# Reading an Antibody Interface on a Monooxygenase Surface

## The surface the binder covers

The target is an antibiotic biosynthesis monooxygenase from Sphingomonadales, and the binder is an antibody Fv with a heavy and a light chain. In what follows, every structure and every effect on binding is computed; nothing here is measured.

Target: MIRSARWIELVACPGRERDVAAFLIDALPVAQRDEGVRCWFGIRLDHSTFAIFYAFDSGEVGEAQFSAAFAEVLKDRSGSLLSQEPKIRSADVLAAKLREGD

Starting design: VH: QVQLVQSGAEVKKPGASVKVSCKASGYTSTKDLINWVRQAPGQGLEWIGVIFPKSGSTWLDQKFKDRVTITVDKSTSTAYMELSSLRSEDTAVYYCARRDISDFYFDYWGQGTLVTVSS VL: EIVLTQSPATLSLSPGERATLSCRASESFEGRAYSILNWFQQKPGQPPKLLIHATSTLASGVPSRFSGSGSGTDFTLTISSLEPEDFAVYFCQQIILLLATFGGGTKVEIK

Computed backbone of the complex, before any changes:
């Protein structure tokens, strides 16, 4: 049962918006290999603002390993791609609907 | 220059655990990653996982997630890979390999550690 | 799941011949800035040695007879004229951010 989520806000440096989008596209195969990740979205909110939303089962041993490793990659890239540090929020999932087989 | 020195060969029985060490010396960076790769006799290379020595954060391939633990001792610059519930098919040479997080290749490899699992 | 398929499994050639090794990825690299294809050489009893990174960039000290090419899903390692020391196993590797995946290898052996 999906009970936990992360919201990560990413603000691109001026002129680096396409590079942030490419980074999110490249992150999808990595997220897909982590069975703990029940859903994952790379999101563009506006011209310079992006987000990642993903959810996983609470009560599993640890959170999805994607979260920890991806945070390290984001920290390394933030000085070159992002105008500010990534803002990471943890959330409890109160309700979820996923179609079977999607 | 960076050098990775691994612990010596080990012989284990099925069901046991093995812990391989990888000590880094020479120049190192806070952006260094230590990867673990194995190679069964006459077979290809199989990626096991990676650790960020600074933070202790890890990523394991799903195949190994339930049986492998990767750790680091910062005071000795030594990474460890422990594989539990050993089976005969775990017989392999286990390598550690360094990568800078900004680079997309493994630039330094340990000499390898042969782990033999036999009854 | 990301899979690298190398072919042929074995390539039997003589010194002086041209070797062409193939690596096919299950997913395209097109438009992916953080997906990198590398090539390694491995001789018996030794760890792998980097030959080529980023599809076509020769690693330091690698002879110019080695070259790499490819895009999308199809990548090639070429050895223009085999030397005795080139008879070895060759692996392709994909790096995606933190992940590494290896192909099954191609053994280049003396005919």
């Amino acid at each position: 049962m999906i009970r936990s989520a992360r919201w990560i806000e990413l603000v691109a440096c001026p002129g680096r918006e396409r590079d942030v989008a490419a980074f999110l596209i490249d992150a999808l195969p990595v997220a897909q290999r982590d069975e703990g990740v029940r859903c994952w979205f790379g999101i563009r909110l506006d011209h310079s603002t992006f987000a990642i939303f993903y959810a996983f089962d609470s009560g599993e041993v640890g959170e999805a390993q994607f979260s920890a490793a991806f945070a390290e990659v984001l920290k390394d890239r933030s000085g070159s791609l992002l105008s500010q540090e990534p803002k990471i929020r943890s959330a409890d999932v109160l309700a979820a609907k996923l179609r079977e087989g999607d | 220059q960076v050098q990775l020195v691994q612990s010596g060969a080990e012989v284990k029985k099925p069901g046991a655990s093995v812990k391989v060490s990888c000590k880094a010396s020479g120049y190192t960076s806070t952006k260094d990653l230590i990867n673990w790769v194995r190679q069964a006799p006459g077979q290809g290379l199989e990626w096991i996982g990676v650790i960020f020595p600074k933070s202790g954060s890890t990523w394991l391939d799903q195949k190994f997630k339930d049986r492998v633990t990767i750790t680091v001792d910062k005071s000795t610059s030594t990474a460890y890979m422990e594989l539990s519930s050993l089976r005969s098919e775990d017989t392999a040479v286990y390598y550690c390999a360094r990568r800078d997080i900004s680079d997309f290749y493994f630039d330094y490899w340990g000499q390898g550690t042969l782990v033999t699992v036999s009854s | 799941e990301i899979v690298l398929t190398q072919s042929p499994a074995t390539l039997s050639l003589s010194p002086g011949e041209r070797a062409t090794l193939s690596c096919r990825a299950s997913e395209s690299f097109e438009g992916r800035a953080y997906s990198i294809l590398n090539w390694f050489q491995q001789k018996p009893g030794q760890p792998p040695k980097l030959l080529i990174h980023a599809t076509s960039t020769l690693a330091s000290g690698v002879p110019s007879r080695f070259s790499g090419s490819g895009s999308g899903t199809d990548f090639t390692l070429t050895i223009s004229s085999l030397e005795p020391e080139d008879f070895a196993v060759y692996f392709c590797q994909q790096i995606i951010l933190l992940l590494a995946t290896f192909g099954g290898g191609t053994k280049v052996e003396i005919k």

Residues are numbered sequentially along each chain. The binder covers two helical stretches of the target, roughly A22 to R33 and V61 to L74, plus loop residues such as D34, D76 and R77. The surface is greasy in the middle (F23, A27, V30, A69, V73) and charged around it (D26, R33, E72, D76, R77). In the starting model, heavy CDR-H2 lies over A69 and E72, CDR-H3 reaches V73 and D76, light CDR-L1 meets D26, and light CDR-L3 fills the greasy middle.

## The heavy-chain loops and light CDR-L1

Problem: The starting design is the first parent sequence. What happens when heavy T58->L and W59->H in CDR-H2, heavy I101->K in CDR-H3 and light Y34->E in CDR-L1 are made together?

Solution: The variant is expected to reduce affinity sharply, so the parent sequence stays. Heavy W59 had covered V30, Q65, F66 and A69, heavy I101 had touched V73 and D76, and light Y34 had met F23, D26 and R77; heavy T58 was marginal. The variant's modelled pose is too uncertain to show replacements. Losing large nonpolar surface is a likely cause, but the four effects cannot be separated.

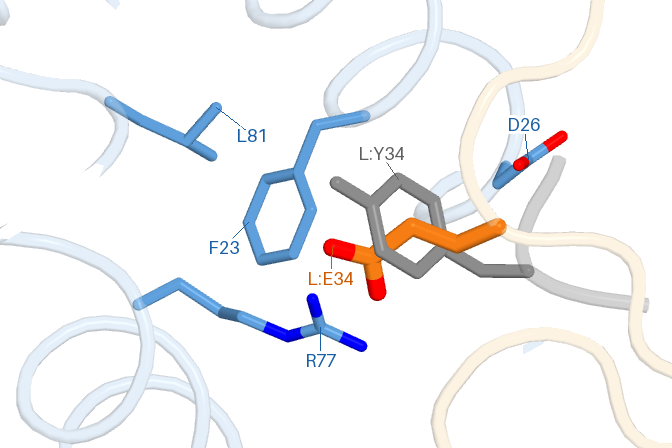
Light Y34->E, with the old side chain in gray, the new one in orange and target residues F23, D26, R77 and L81 in blue. In every panel, a dashed line is a polar contact in that particular model; the text goes by what most predictions agree on, which may be fewer bonds.

Problem: What does heavy I101->K do alone, putting a long, positively charged side chain at the CDR-H3 position?

Solution: It is expected to hurt, and the parent sequence is kept. Isoleucine had rested against V73 and D76; the lysine has no reliably modelled contacts. Presumably the cost of placing a charge beside greasy V73 exceeds any attraction to D76.

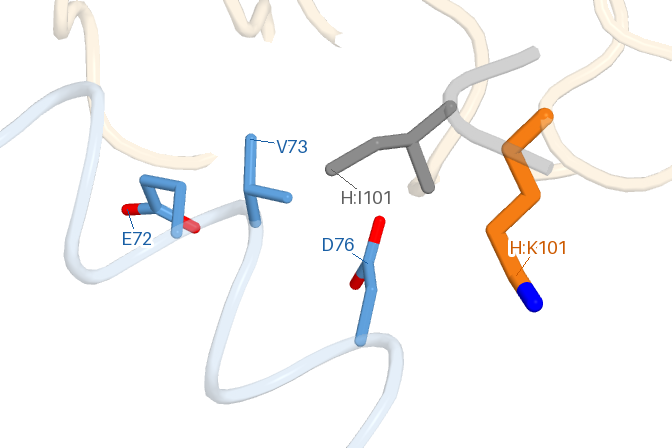
Heavy I101->K beside target residues E72, V73 and D76.

Problem: Light A33 is a small residue in CDR-L1. How does the interface respond to A33->D, which adds a negative charge?

Solution: This substitution is expected to reduce affinity, leaving the parent sequence unchanged. A33 had made a hydrogen bond to D26 through its backbone, and no dependable contact is predicted for the aspartate. Repulsion between two acids, D33 and the target's D26, is a plausible reason.

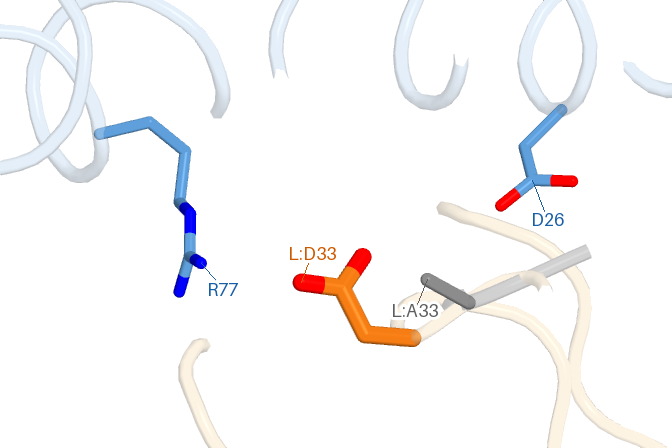
Light A33->D, with the variant laid onto the earlier design's pose, near target residues D26 and R77.

Problem: Heavy S102 follows I101 in CDR-H3. Can S102->D, polar but now charged, take its place?

Solution: Affinity is expected to fall, so the serine remains in the parent sequence. It had hydrogen-bonded to D76, whereas the aspartate's position is not predicted with confidence. Here too, the likely problem is one acid facing another.

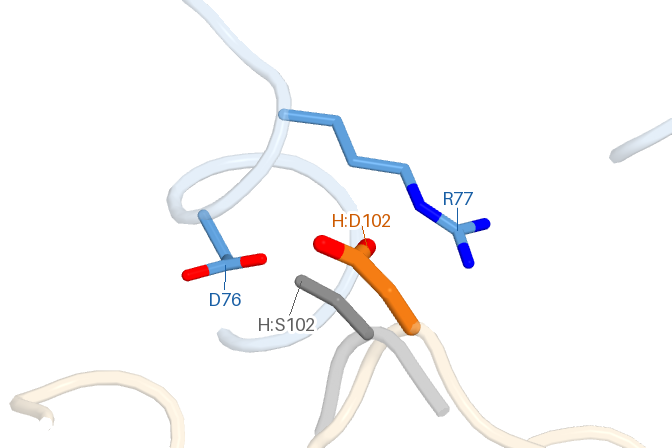
Heavy S102->D near target residues D76 and R77.

Problem: What if light Y34->N trades a large aromatic ring in CDR-L1 for a small polar side chain?

Solution: Affinity is expected to stay essentially unchanged, and the parent sequence is not replaced. This is surprising: tyrosine had touched F23, D26 and R77 and bonded to D26 through its backbone, while asparagine holds no steady contact with the target. Heavy S102 also loses its hydrogen bond to D76. The contacts do not explain why so little changes.

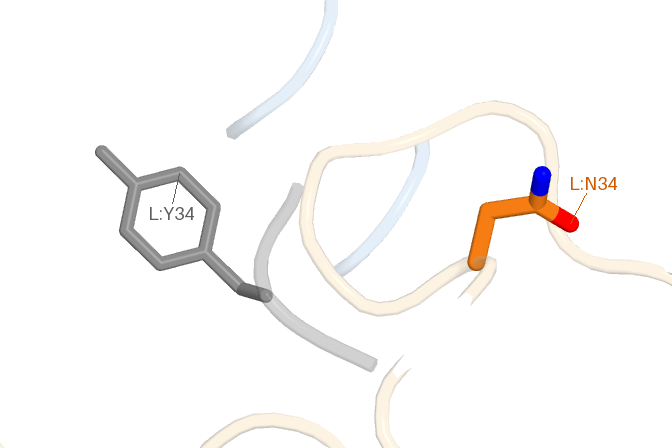
Light Y34->N, with the old binder laid onto the new pose; no target residue is close enough to be drawn.

Problem: Light S35 is a small polar residue in CDR-L1. What does S35->D bring?

Solution: The variant is expected to hurt, and the parent sequence carries on. Serine had only grazed D26, and the model gives no trustworthy placement for the aspartate. Charge repulsion with D26 is again the simplest inference.

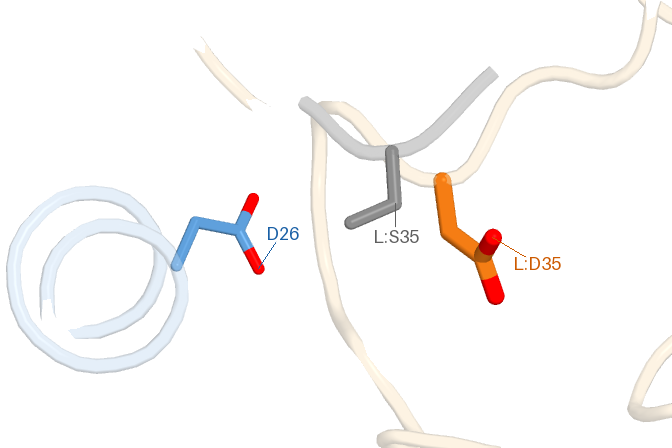
Light S35->D near target residue D26.

## Light CDR-L3, light CDR-L1 and heavy CDR-H2

Problem: Light L98 lies in CDR-L3. Does L98->I, a change of shape with no change in greasiness, matter?

Solution: It is expected to enhance affinity, and the variant becomes the parent sequence. Leucine had touched A69 and V73; isoleucine keeps only A69, while neighboring light I96 gains contact with P29. That swap is too small to account for the gain with any certainty.

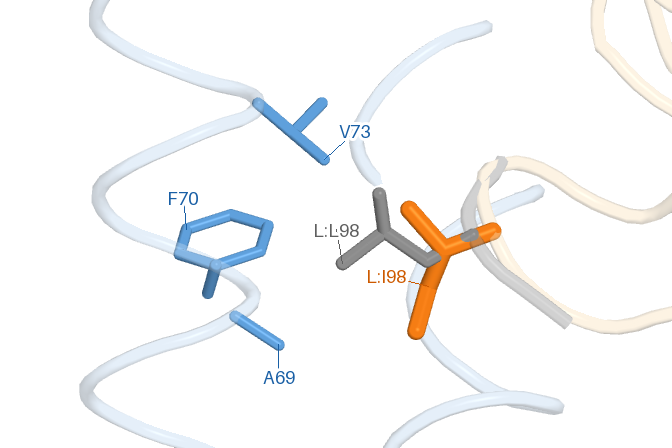
Light L98->I beside target residues A69, F70 and V73.

Problem: Light position 35 returns with the opposite chemistry. What does S35->I, bulky and nonpolar, do?

Solution: The substitution is expected to help and is carried forward into the parent sequence. Where serine had made slight contact with D26, isoleucine lies firmly against it. The larger side chain probably covers more of the target without adding a repelling charge.

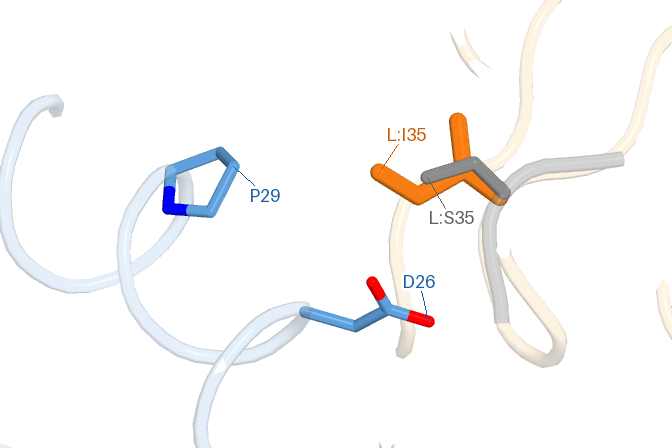
Light S35->I near target residues D26 and P29.

Problem: In heavy CDR-H2, S57->G removes a side chain altogether. Is it missed?

Solution: Yes: affinity is expected to drop, so the parent sequence keeps its serine. S57 had lightly touched A68 and E72, and glycine retains only the slight contact with A68. Elsewhere, light T101 loses its hydrogen bond to R33. Glycine's missing side chain and greater flexibility may both contribute.

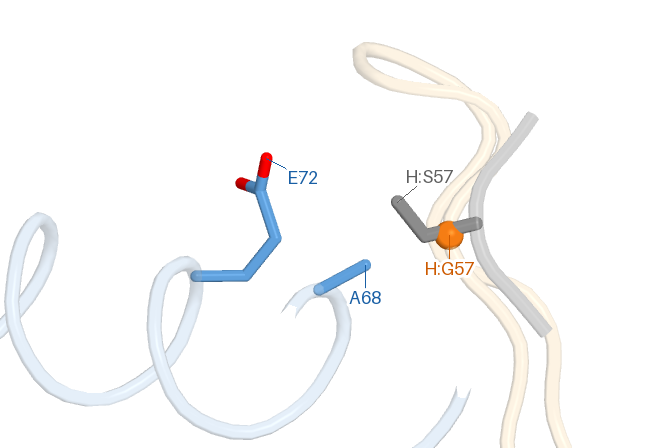
Heavy S57->G near target residues A68 and E72.

Problem: Light I98->L reverses an earlier substitution, now with I35 present. Does it simply undo the earlier change?

Solution: It is expected to reduce affinity sharply, and isoleucine stays in the parent sequence. Both side chains touch A69 and V73, so the direct contacts show no difference. The losses lie elsewhere: heavy S102 to D76, light Y34 to R77 and light I96 to P29. Why they follow from so mild a change is unclear.

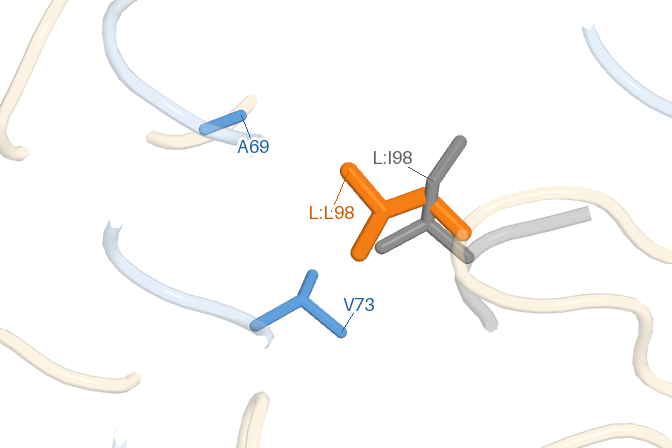
Light I98->L beside target residues A69 and V73.

## Where both chains meet the helices

Problem: Light Y34->F keeps the aromatic ring and drops only the hydroxyl. Is that a safe trade?

Solution: The variant is expected to hurt, so tyrosine remains in the parent sequence. The binder settles differently: F34 keeps F23 and R77 and gains V73 and L81, but loses A22 and D26, including the backbone hydrogen bond. Heavy I101 and S102 gain contacts, while heavy S55 and L60 lose hydrogen bonds. With gains and losses so mixed, the contacts do not settle the cause.

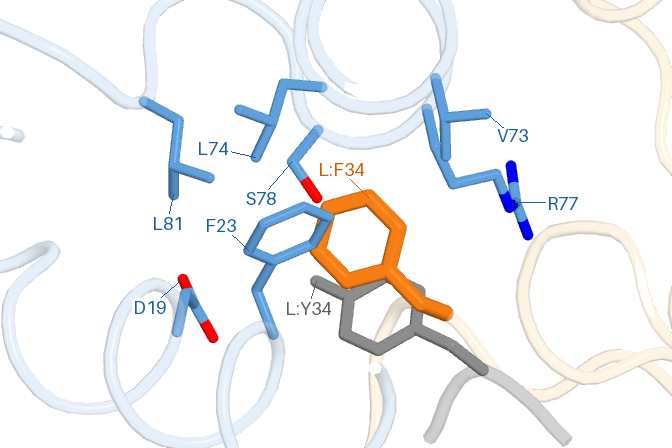
Light Y34->F among target residues D19, F23, V73, L74, R77, S78 and L81.

Problem: Heavy S55 sits in CDR-H2. What is the price of S55->A, which removes a hydroxyl?

Solution: Affinity is expected to fall, and the parent sequence is retained. Serine had hydrogen-bonded to E72; alanine, whose side chain cannot do so, only brushes A64. That lost bond is a reasonable suspect, although the whole binder moves, with heavy F52, S57 and I101 gaining contacts and heavy W59, L60 and Q62 losing some.

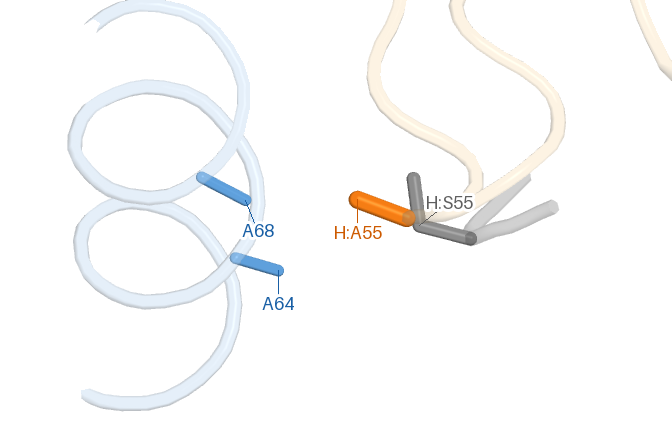
Heavy S55->A, with the old binder laid onto the new pose, near target residues A64 and A68.

Problem: Light I96 is a greasy CDR-L3 residue. Can I96->N do better with a polar side chain?

Solution: A sharp loss of affinity is expected, so the parent sequence stands. Asparagine still touches P29 and adds a hydrogen bond to the backbone of D26, and several heavy CDR-H2 contacts appear. Against this, light I35 leaves D26 and heavy L60 loses its bond to Q65. A polar group probably suits the greasy ground near P29 and V30 poorly.

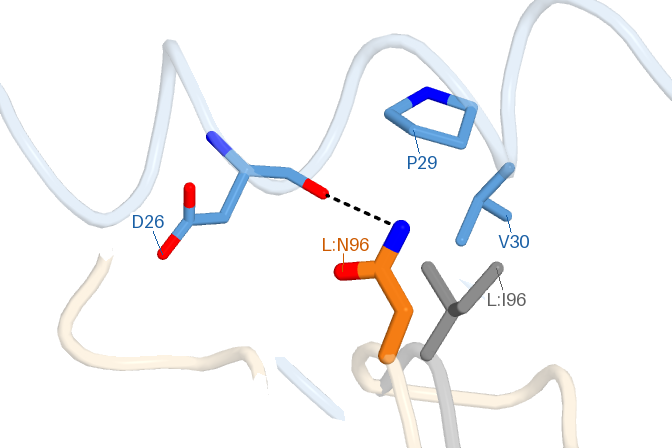
Light I96->N near target residues D26, P29 and V30.

Problem: What follows from combining heavy S55->P and S57->K in CDR-H2, heavy F104->Y in CDR-H3 and light L97->P in CDR-L3?

Solution: The combination is expected to reduce affinity sharply, and none of it enters the parent sequence. Before, S55 bonded to E72, S57 grazed A68 and E72, F104 touched R77, and L97 covered F23, A27 and V30. No reliable pose is predicted afterward. The two prolines may force the loops out of shape, but blame cannot be divided.

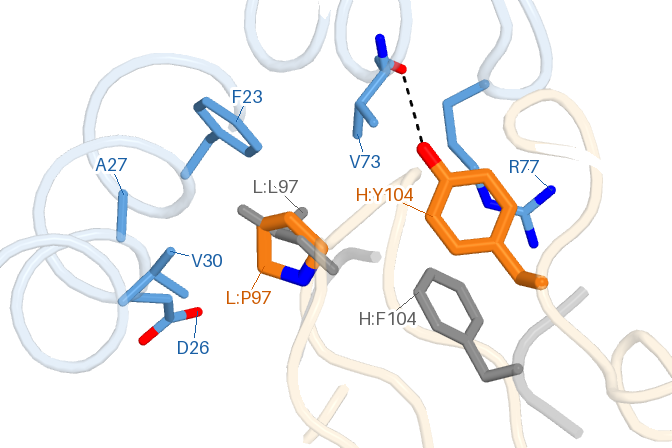
Light L97->P and heavy F104->Y among target residues F23, D26, A27, V30, V73 and R77.

Problem: Light R32 is a positively charged CDR-L1 residue. How much rests on it if R32->A removes the charge?

Solution: Enough to matter: the variant is expected to hurt, and arginine stays in the parent sequence. R32 had formed a salt bridge with D26, while alanine scarcely reaches that residue. Light F29 gains P29, but light T101 loses its bond to R33. Losing the attraction between opposite charges is the likely reason.

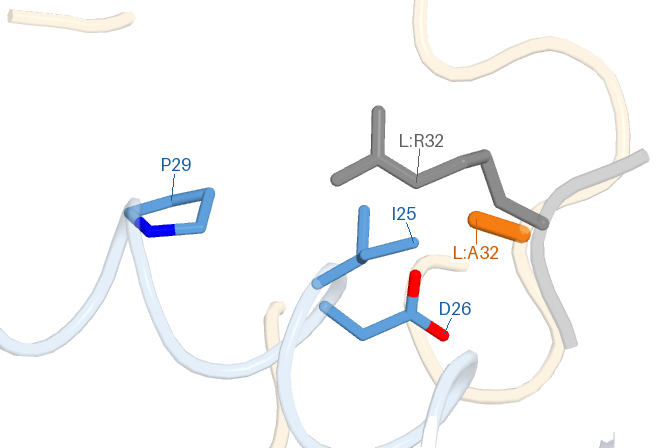
Light R32->A near target residues I25, D26 and P29.

Problem: What happens when heavy S55->A, light A33->E, light Y34->F and light I98->L are made together?

Solution: This variant is expected to enhance affinity, and all four substitutions enter the parent sequence. E33 forms a salt bridge with R16 and a backbone hydrogen bond to R77, though it also sits near acidic D19. F34 reaches F23, V73, L74, R77 and L81; L98 touches V30 and V73; A55 makes only slight contact. Heavy K31 loses its salt bridge with D76. The new charge pairing may help, but A33->E is not tested alone, and the other three are each expected to hurt alone, so only the combination earns credit.

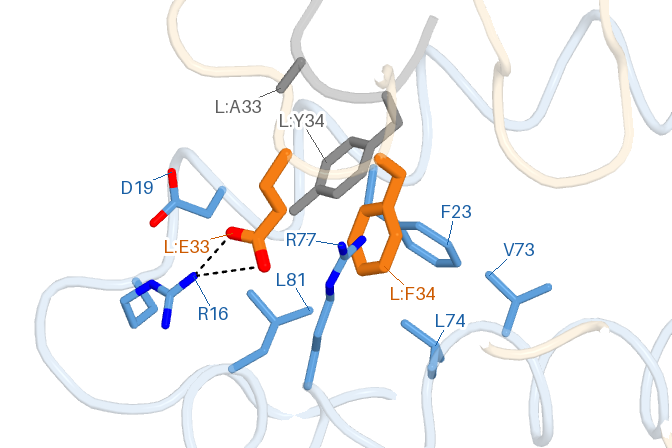
Light Y34->F and A33->E among target residues R16, D19, F23, V73, L74, R77 and L81.

## What this target wants from a binder

The last variant is the best overall, with affinity expected to be far higher than the starting design's. It differs from that design by heavy S55->A and light A33->E, Y34->F and S35->I; light position 98 is leucine again. Its modelled interface is only moderately confident.

Final design: VH: QVQLVQSGAEVKKPGASVKVSCKASGYTSTKDLINWVRQAPGQGLEWIGVIFPKAGSTWLDQKFKDRVTITVDKSTSTAYMELSSLRSEDTAVYYCARRDISDFYFDYWGQGTLVTVSS VL: EIVLTQSPATLSLSPGERATLSCRASESFEGREFIILNWFQQKPGQPPKLLIHATSTLASGVPSRFSGSGSGTDFTLTISSLEPEDFAVYFCQQIILLLATFGGGTKVEIK

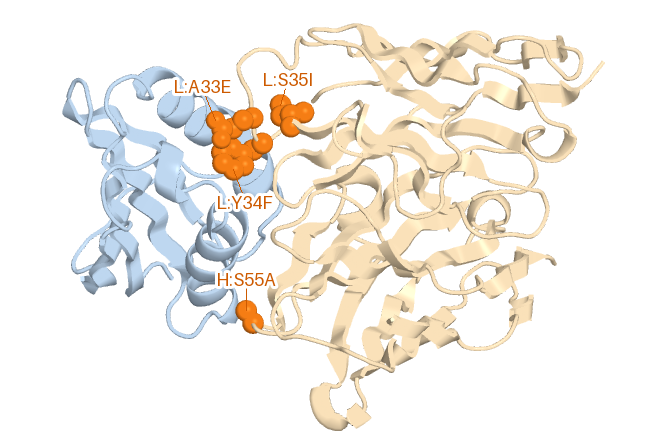
The whole final complex, with the target in pale blue, the binder in pale orange and the side chains that differ from the start as orange spheres.

The predictions favor a greasy center framed by well-placed charges. Light L97, L98 and L99 cover the ground around V30, and heavy W59 and I101 cover the A69 side. Position 101 favors a nonpolar side chain over lysine, and light 96 favors isoleucine over asparagine. W59 and L97 are changed only within failing combinations, so their individual worth is inferred from their contacts.

Near D26, the predictions favor arginine at light 32 and isoleucine at light 35. They argue against aspartate at light 33 and 35, and at heavy 102 beside D76. An acid is not excluded everywhere: glutamate at light 33 appears in the best design, where it pairs with R16.

Some positions depend on their surroundings. Heavy A55, light F34 and light L98 are unfavorable as single changes to the parent sequences in which they are tried, yet belong to the best combination. Heavy 57 favors serine over glycine. Small changes here deserve testing in context, and prolines in the contact loops deserve caution, though their harm is never isolated.